The target was adenine phosphoribosyltransferase from a Thermoplasmata archaeon: MNTMVRSLLRESLENVPIVDKGGYQYFVHPLTDGANAIEPLLLEEVTLELMKESTFDCDKIVTVEAMGIPLATLLSHKTRKPFVIIRKRQYYLPGEVEITASTGYSKNNLYINGLEKGDRVIIVDDVLSTGGTLIQTIKTLKEVCQVDVREVHLIFNKHEHPEEIEAAIGMPINVMLNVKVVDGKVVEFTP

The starting design was a 64-residue minibinder: MSEKEKEKLRRIAKLYHEVGKAAAARGKKQLVIDLFEMASNFPGMDKSVKEFQELAAWYEEYRK

Structure prediction before any mutation:
């Protein structure tokens, strides 16, 4: 369902700052960056839109810090499902699982705690960019944590070919808006 | 409250109704109950709109 009317979400994109970093342009948005205040009606709209797509028939909601947290928090409250935050900080707890960055250059790995083998989980996060982190996260969840990854929900997709990411993870990705920056403006596109 | 804010709240009421309808179709009665309670307590919610009234009707049916 890629064509839902999401007027507050679309309105929130109309005046976002655009940052140009060496010819690469990206937008700064409350839901992806937290650099501006996150309005309560915007959070309400996006979480209700996700709940149109899913009744959250799961044991736990899983998200990644930082900007997945506001979404997962409100969804957890609305659905009465606990949520787990994949952290950038290692706690060395028994059963902790590391998600290793695929580049080999980063020392900022991600760490999973709070999942049990056989848990049915739904992933909620803010944005799909390159997809590398998502691919490694889902692989680790399925193969190492041995959880049942039921659904993947993102607010924004920036990837030109998200079907490649879906193929790599073996499951569909539900996104609310496909957006990119073209000539200093946020535009919607059809991947 | 401005007319723009009232329109946003009416849209939120419609979303609660749409989610409630999807939940009801899937047999998720407790979710419908929770959705109504959240909508009815949302500050500024226009309870006179048809969508809120329909959600309230499902709530009354399910809470029995």
């Amino acid at each position: 369902m890629n064509t839902m009317v999401r007027s507050l979400l679309r309105e929130s994109l109309e005046n976002v700052p655009i940052v140009d970093k060496g010819g690469y342009q990206y937008f700064v948005h409350p839901l992806t960056d937290g650099a501006n205040a996150i309005e309560p009606l915007l959070l309400e709209e996006v979480t209700l839109e996700l709940m149109k797509e899913s009744t959250f028939d799961c044991d736990k909601i899983v998200t990644v810090e930082a900007m997945g947290i506001p979404l997962a928090t409100l969804l957890s409250h609305k659905t009465r499902k606990p949520f787990v935050i994949i952290r950038k900080r290692q706690y060395y707890l028994p059963g902790e699982v590391e998600i290793t960055a695929s580049t080999g250059y980063s020392k900022n790995n991600l760490y999973i705690n709070g999942l049990e083998k056989g848990d049915r989980v739904i992933i909620v996060d803010d944005v799909l960019s390159t997809g590398g982190t998502l691919i490694q996260t889902i692989k680790t969840l399925k193969e190492v944590c041995q959880v049942d990854v039921r659904e993947v929900h993102l607010i924004f997709n920036k990837h030109e070919h998200p079907e490649e990411i879906e193929a790599a993870i073996g499951m569909p990705i539900n996104v609310m808006l496909n957006v990119k920056v073209v000539d200093g403006k946020v535009v919607e596109f059809t991947p | 409250m401005s007319e723009k804010e009232k329109e946003k709240l009416r849209r939120i009421a419609k979303l609660y109704h749409e989610v409630g309808k999807a939940a009801a179709a899937r047999g998720k009665k407790q979710l419908v109950i929770d959705l109504f309670e959240m909508a009815s307590n949302f500050p500024g919610m226009d309870k006179s709109v048809k969508e809120f009234q329909e959600l309230a009707a499902w709530y009354e049916e399910y809470r029995k």

The site was a mostly helical patch. Binder helix 1 lay along target L41, E44, E45, L48 and K52, while helix 2 reached target T55, K78 and R80. All structures and binding outcomes here were predicted from modeled complexes, and none was measured.

## Variant 1: R26L, K28Q, L31Y

Binder R26, K28 and L31 all rested against target T55. With the three mutations, the modeled complex seemed far more loosely bound than the start. No reliable pose emerged, so the loss could not be traced to any one residue.

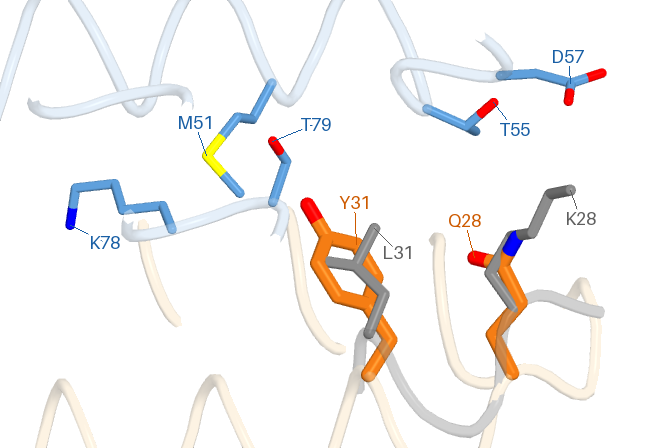
Binder L31Y and K28Q near target M51, T55, D57, K78 and T79, with old side chains gray, new ones orange and target residues blue. Here and below, any dashes link polar atoms that lie close in one sampled model; only those that persist from model to model count as bonds in the text.

## Variant 2: F42R

F42, in a binder loop, lay against target L41 and E44. F42R was predicted to be binding-neutral and was not kept. Arginine formed a salt bridge with E44 and left L41, which binder I12 picked up, so the changes may have balanced out.

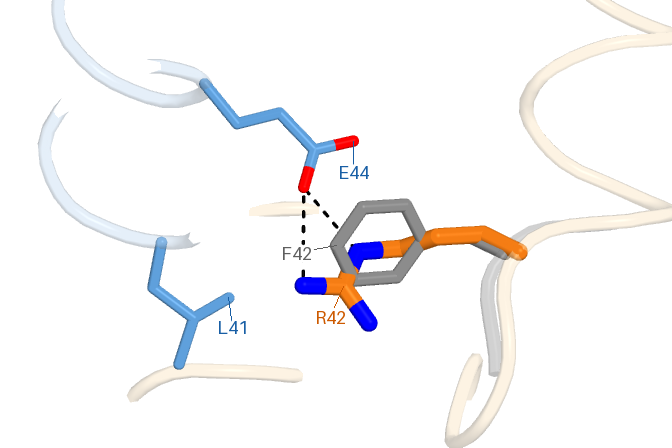
Binder F42R beside target L41 and E44.

## Variant 3: M38F, F42Y

Binder M38, on helix 2, touched target K78, and F42 touched target L41 and E44. In this variant the predicted interaction was strengthened, making it the current lead. Y42 kept the same partners, while F38 reached target H77 as well as K78. The ring plausibly covered more of that helix, though the mutations were not tested singly.

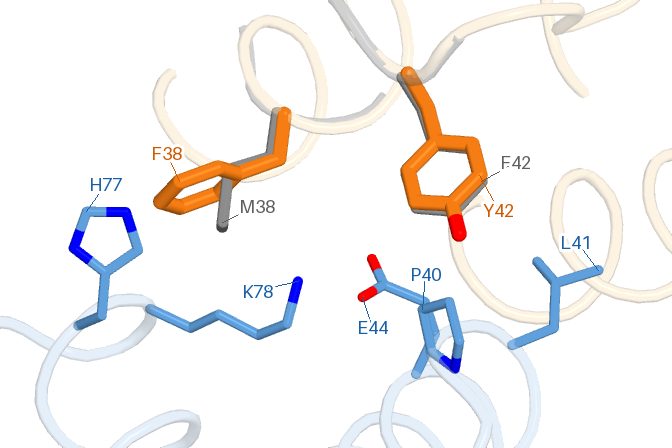
Binder M38F and F42Y with target P40, L41, E44, H77 and K78.

## Variant 4: E5Y, Q30E

Binder E5 had no lasting target contact, and Q30 only grazed target R80. With both mutations present, the binder's grip was expected to hold, and the lead stayed. Y5 settled against target L41 with no net benefit, and E30 formed no stable pair with R80 despite the opposite charge.

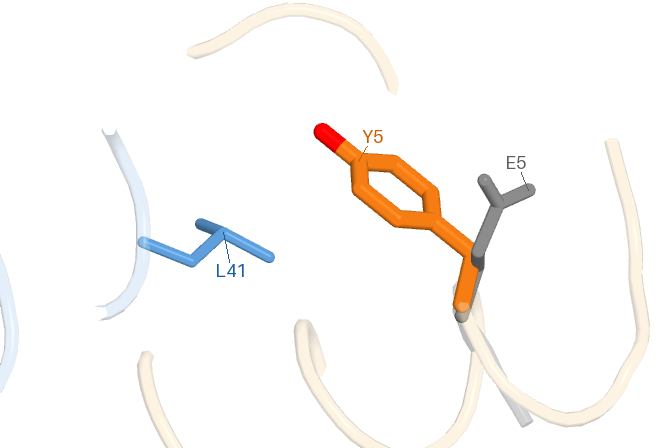
Binder E5Y next to target L41.

## Variant 5: R11S, Y42F

Binder R11 brushed target R6, S7 and L8, and Y42 sat on target L41 and E44. The predicted effect against the current lead was neutral, and neither mutation was kept. S11 lost touch with the target, F42 retained both partners, and binder K4 and K8 gained salt bridges to target E11. The tyrosine hydroxyl looked dispensable, pointing tentatively to F38 as the source of the earlier gain.

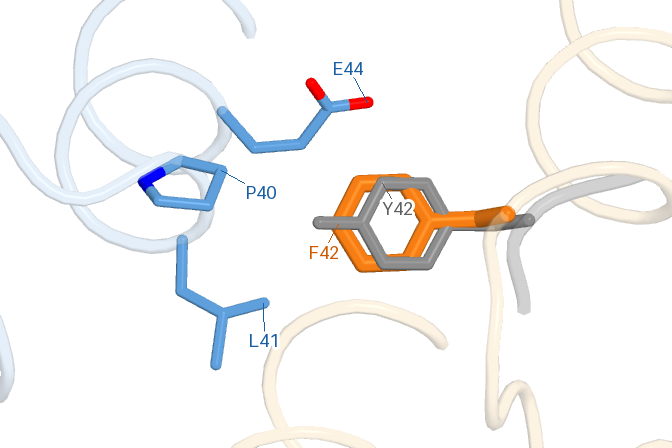
Binder Y42F with target P40, L41 and E44.

## Variant 6: R26L, K28T, D34W

Binder R26 and K28 touched target T55, and D34 formed a salt bridge with target R80. Predicted affinity fell far below the current lead's, and the model found no dependable pose. Removing three charged side chains may have cost polar complementarity, but their roles could not be separated.

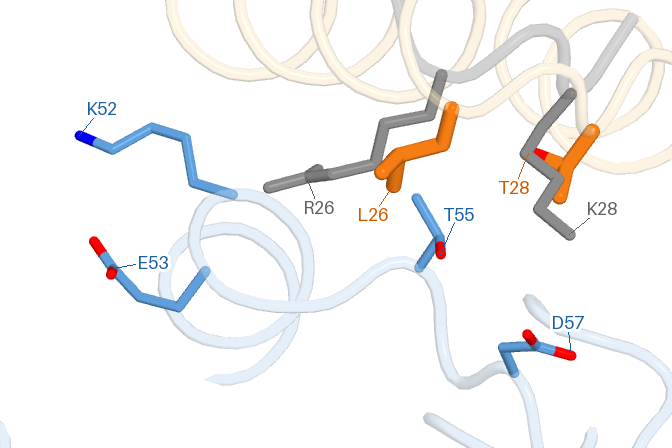
Binder R26L and K28T, laid onto the earlier design's pose, near target K52, E53, T55 and D57.

## Variant 7: R11H

Binder R11 made only glancing contact with target R6, S7 and L8. With R11H, the modeled complex seemed more tightly bound, and this became the lead. Histidine nestled against target L8 and hydrogen-bonded to target E45, while binder K8 paired with target E11. A compact polar ring probably fitted where arginine was too flexible and serine too short.

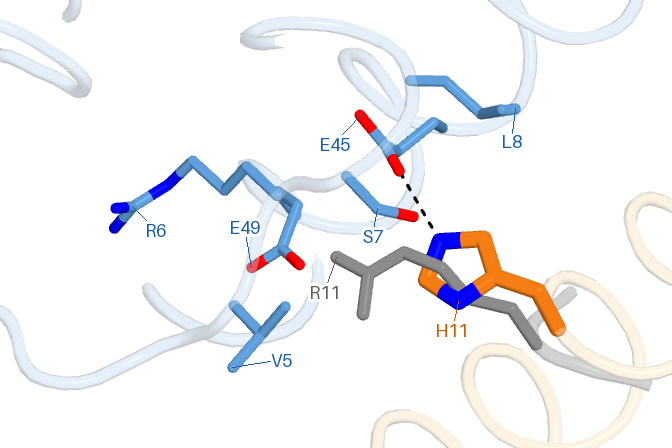
Binder R11H among target V5, R6, S7, L8, E45 and E49.

## Variant 8: E18D

Binder E18 lay along target K52 and formed a salt bridge with it. E18D was computed to be binding-neutral, leaving the lead unchanged. The shorter aspartate hardly reached K52, suggesting that the bridge contributed little.

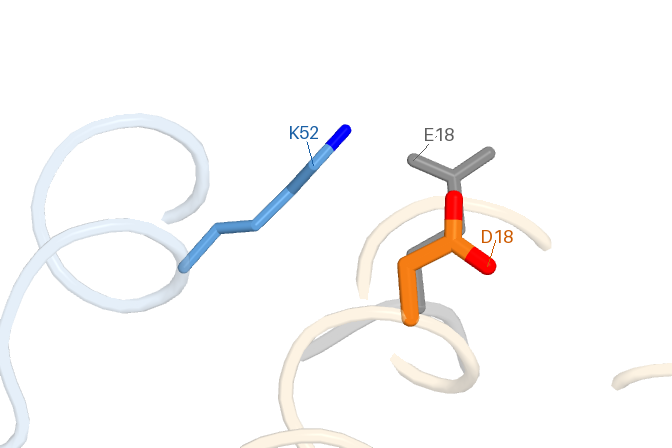
Binder E18D opposite target K52.

## Variant 9: K8R

Binder K8 touched target L8 and L41 and paired with target E11. In the K8R variant the predicted interaction was preserved, and lysine stayed. Arginine kept the L8 contact and the salt bridge but left L41, apparently at little cost.

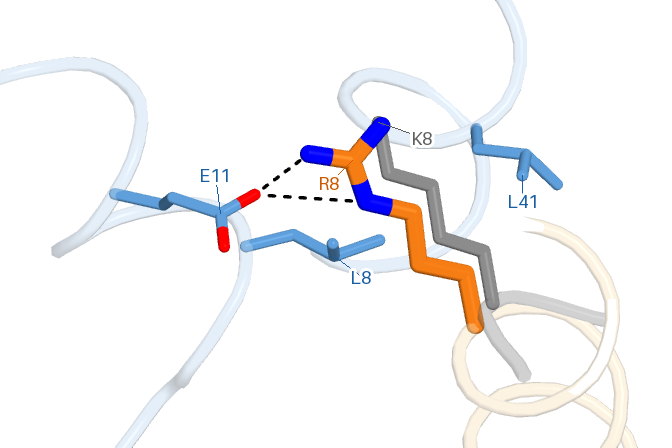
Binder K8R with target L8, E11 and L41.

## Variant 10: Y16N, L31Q

Binder Y16 packed against target E44 and L48 and hydrogen-bonded to target E44 and K78, while L31 touched target T55. With these mutations, the binder's hold was expected to loosen sharply. N16 lost both hydrogen bonds and only skimmed L48, Q31 shifted to target M51, and binder K8, V19 and K28 each lost a contact. Losing the tyrosine was a likely cause, though L31Q may have contributed.

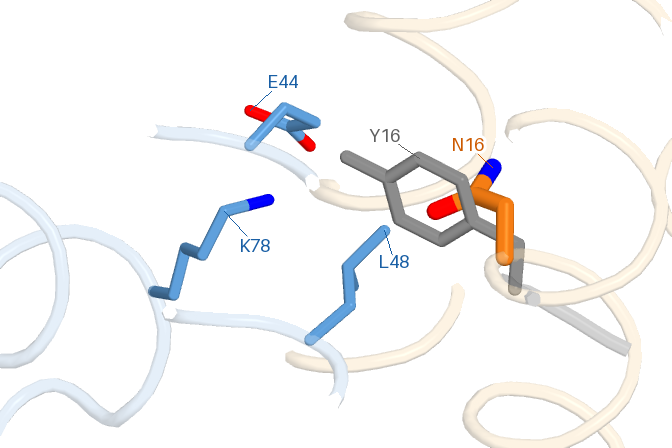
Binder Y16N facing target E44, L48 and K78.

## Variant 11: K8E

In the lead, binder K8 still bridged to target E11 and touched target L8 and L41. The predicted effect of reversing its charge was neutral, and K8E was not kept. Glutamate retained L8 but sat near the like-charged E11, and binder H11 slipped off L8. Charge at this position seemed to matter little.

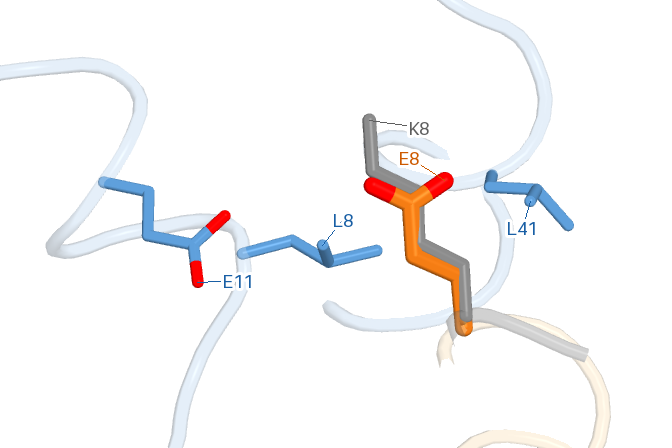
Binder K8E with target L8, E11 and L41.

## Variant 12: E18Q

Binder E18 was the salt-bridge partner of target K52. E18Q retained the current lead's predicted affinity without replacing it. Glutamine still lay along K52 and hydrogen-bonded to it. Together with E18D, this suggested that the charge pair was optional.

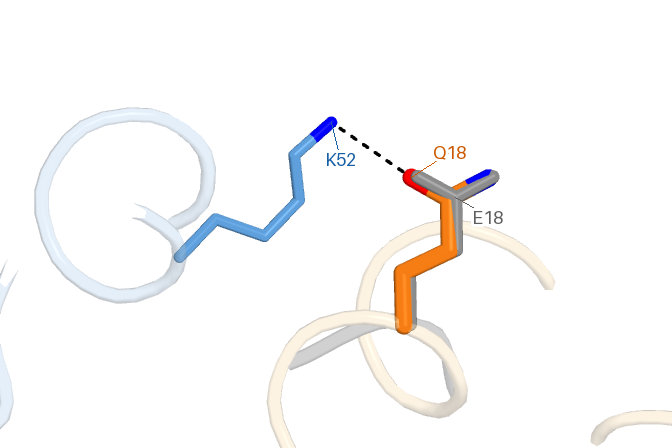
Binder E18Q opposite target K52.

## Variant 13: L15A, R26Q

Binder L15 spanned target E45, L48 and E49, and R26 touched target T55. With both mutations, the modeled complex seemed much more loosely bound. A15 reached only L48, Q26 scarcely met T55, and binder E18 ended up near the like-charged target E49. Lost central packing was a plausible cause, but every variant replacing R26 had also fared badly, so neither mutation could be singled out.

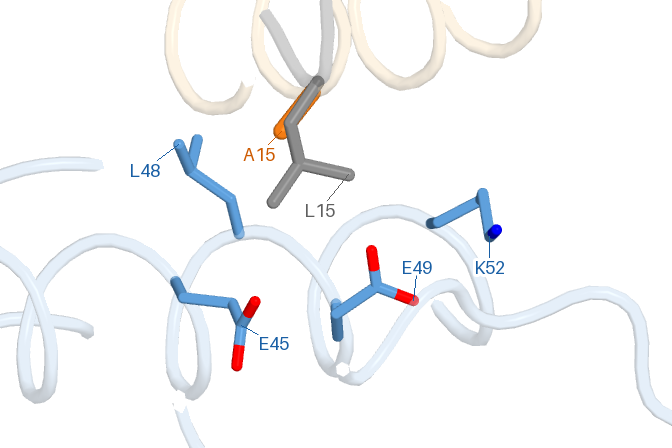
Binder L15A with target E45, L48, E49 and K52.

## Variant 14: L9V

In the current lead, binder L9 rested on target L41. L9V was a large predicted loss for binding. Valine made no lasting target contact, probably because it was too short. Its β-branching also suits a helix less well, which may have added to the penalty.

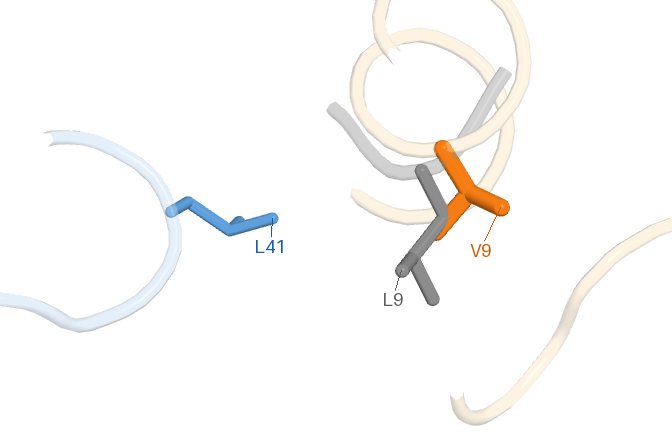
Binder L9V near target L41.

## Variant 15: Y16M

Binder Y16 linked target E44 and K78 through hydrogen bonds and lay against target E44 and L48. In the Y16M variant the predicted interaction was greatly weakened. Methionine kept only L48, and new contacts from binder L15 and R26 to target K52 did not compensate. Like the asparagine result, this suggested that the position needed both a ring's reach and a hydrogen-bonding tip.

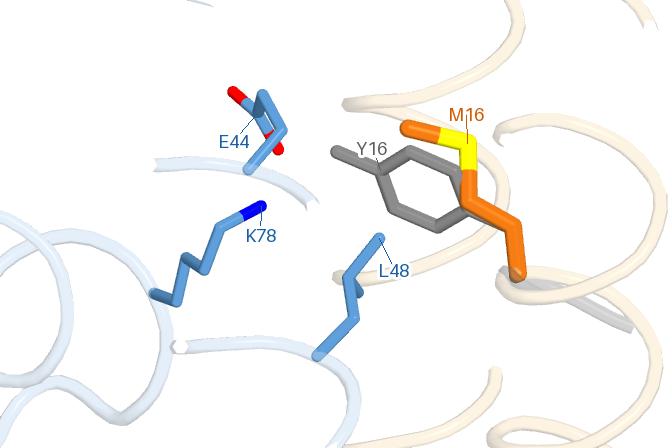
Binder Y16M facing target E44, L48 and K78.

## Variant 16: E5Y, V19A, V49S

Binder V19 touched target L48, M51 and K52, while binder E5 and V49 had no stable target contacts. With the three mutations present, the binder's hold was expected to tighten, and all were carried forward.

Y5 lay on target L41, A19 kept only M51, and S49 stayed off the interface. Binder A22 now reached target K52, L31 reached target M51, and K28 bridged to target D57, although L15 lost target E49. The smaller alanine may have let this end of the binder settle closer. E5Y had brought no gain alongside Q30E, but none of the three was tested alone.

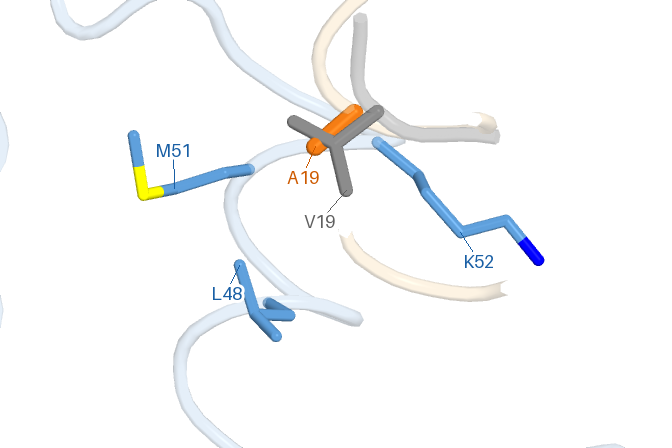
Binder V19A with target L48, M51 and K52.

## The best design and what the target wants

The best design was variant 16, carrying E5Y, R11H, V19A, M38F, F42Y and V49S. It was predicted to bind far better than the start, with a confidently modeled interface.

Its sequence was: MSEKYKEKLRHIAKLYHEAGKAAAARGKKQLVIDLFEFASNYPGMDKSSKEFQELAAWYEEYRK

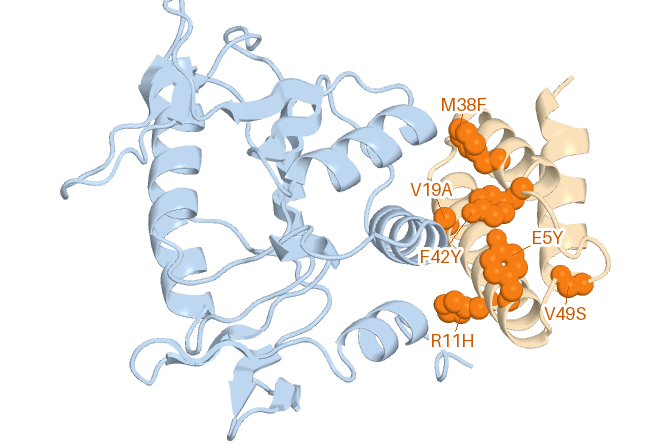
The whole final complex, with the target pale blue, the binder pale orange and side chains that differ from the start as orange spheres.

The predictions favored a helix carrying tyrosine at binder position 16 to link target E44 and K78, leucine at 9 against target L41, and histidine at 11 between target L8 and E45. Single mutations supported each of these. With less certainty, they favored leucine at 15 over target L48, phenylalanine at 38 against target H77 and K78, and a small residue at 19 beside target M51.

Binder positions 8, 18 and 42 tolerated changes in charge, and making or breaking their salt bridges had little predicted effect. The changes to avoid were shortening L9, replacing Y16, and altering several residues at once among R26, K28, L31 and D34, which faced target T55, D57 and R80.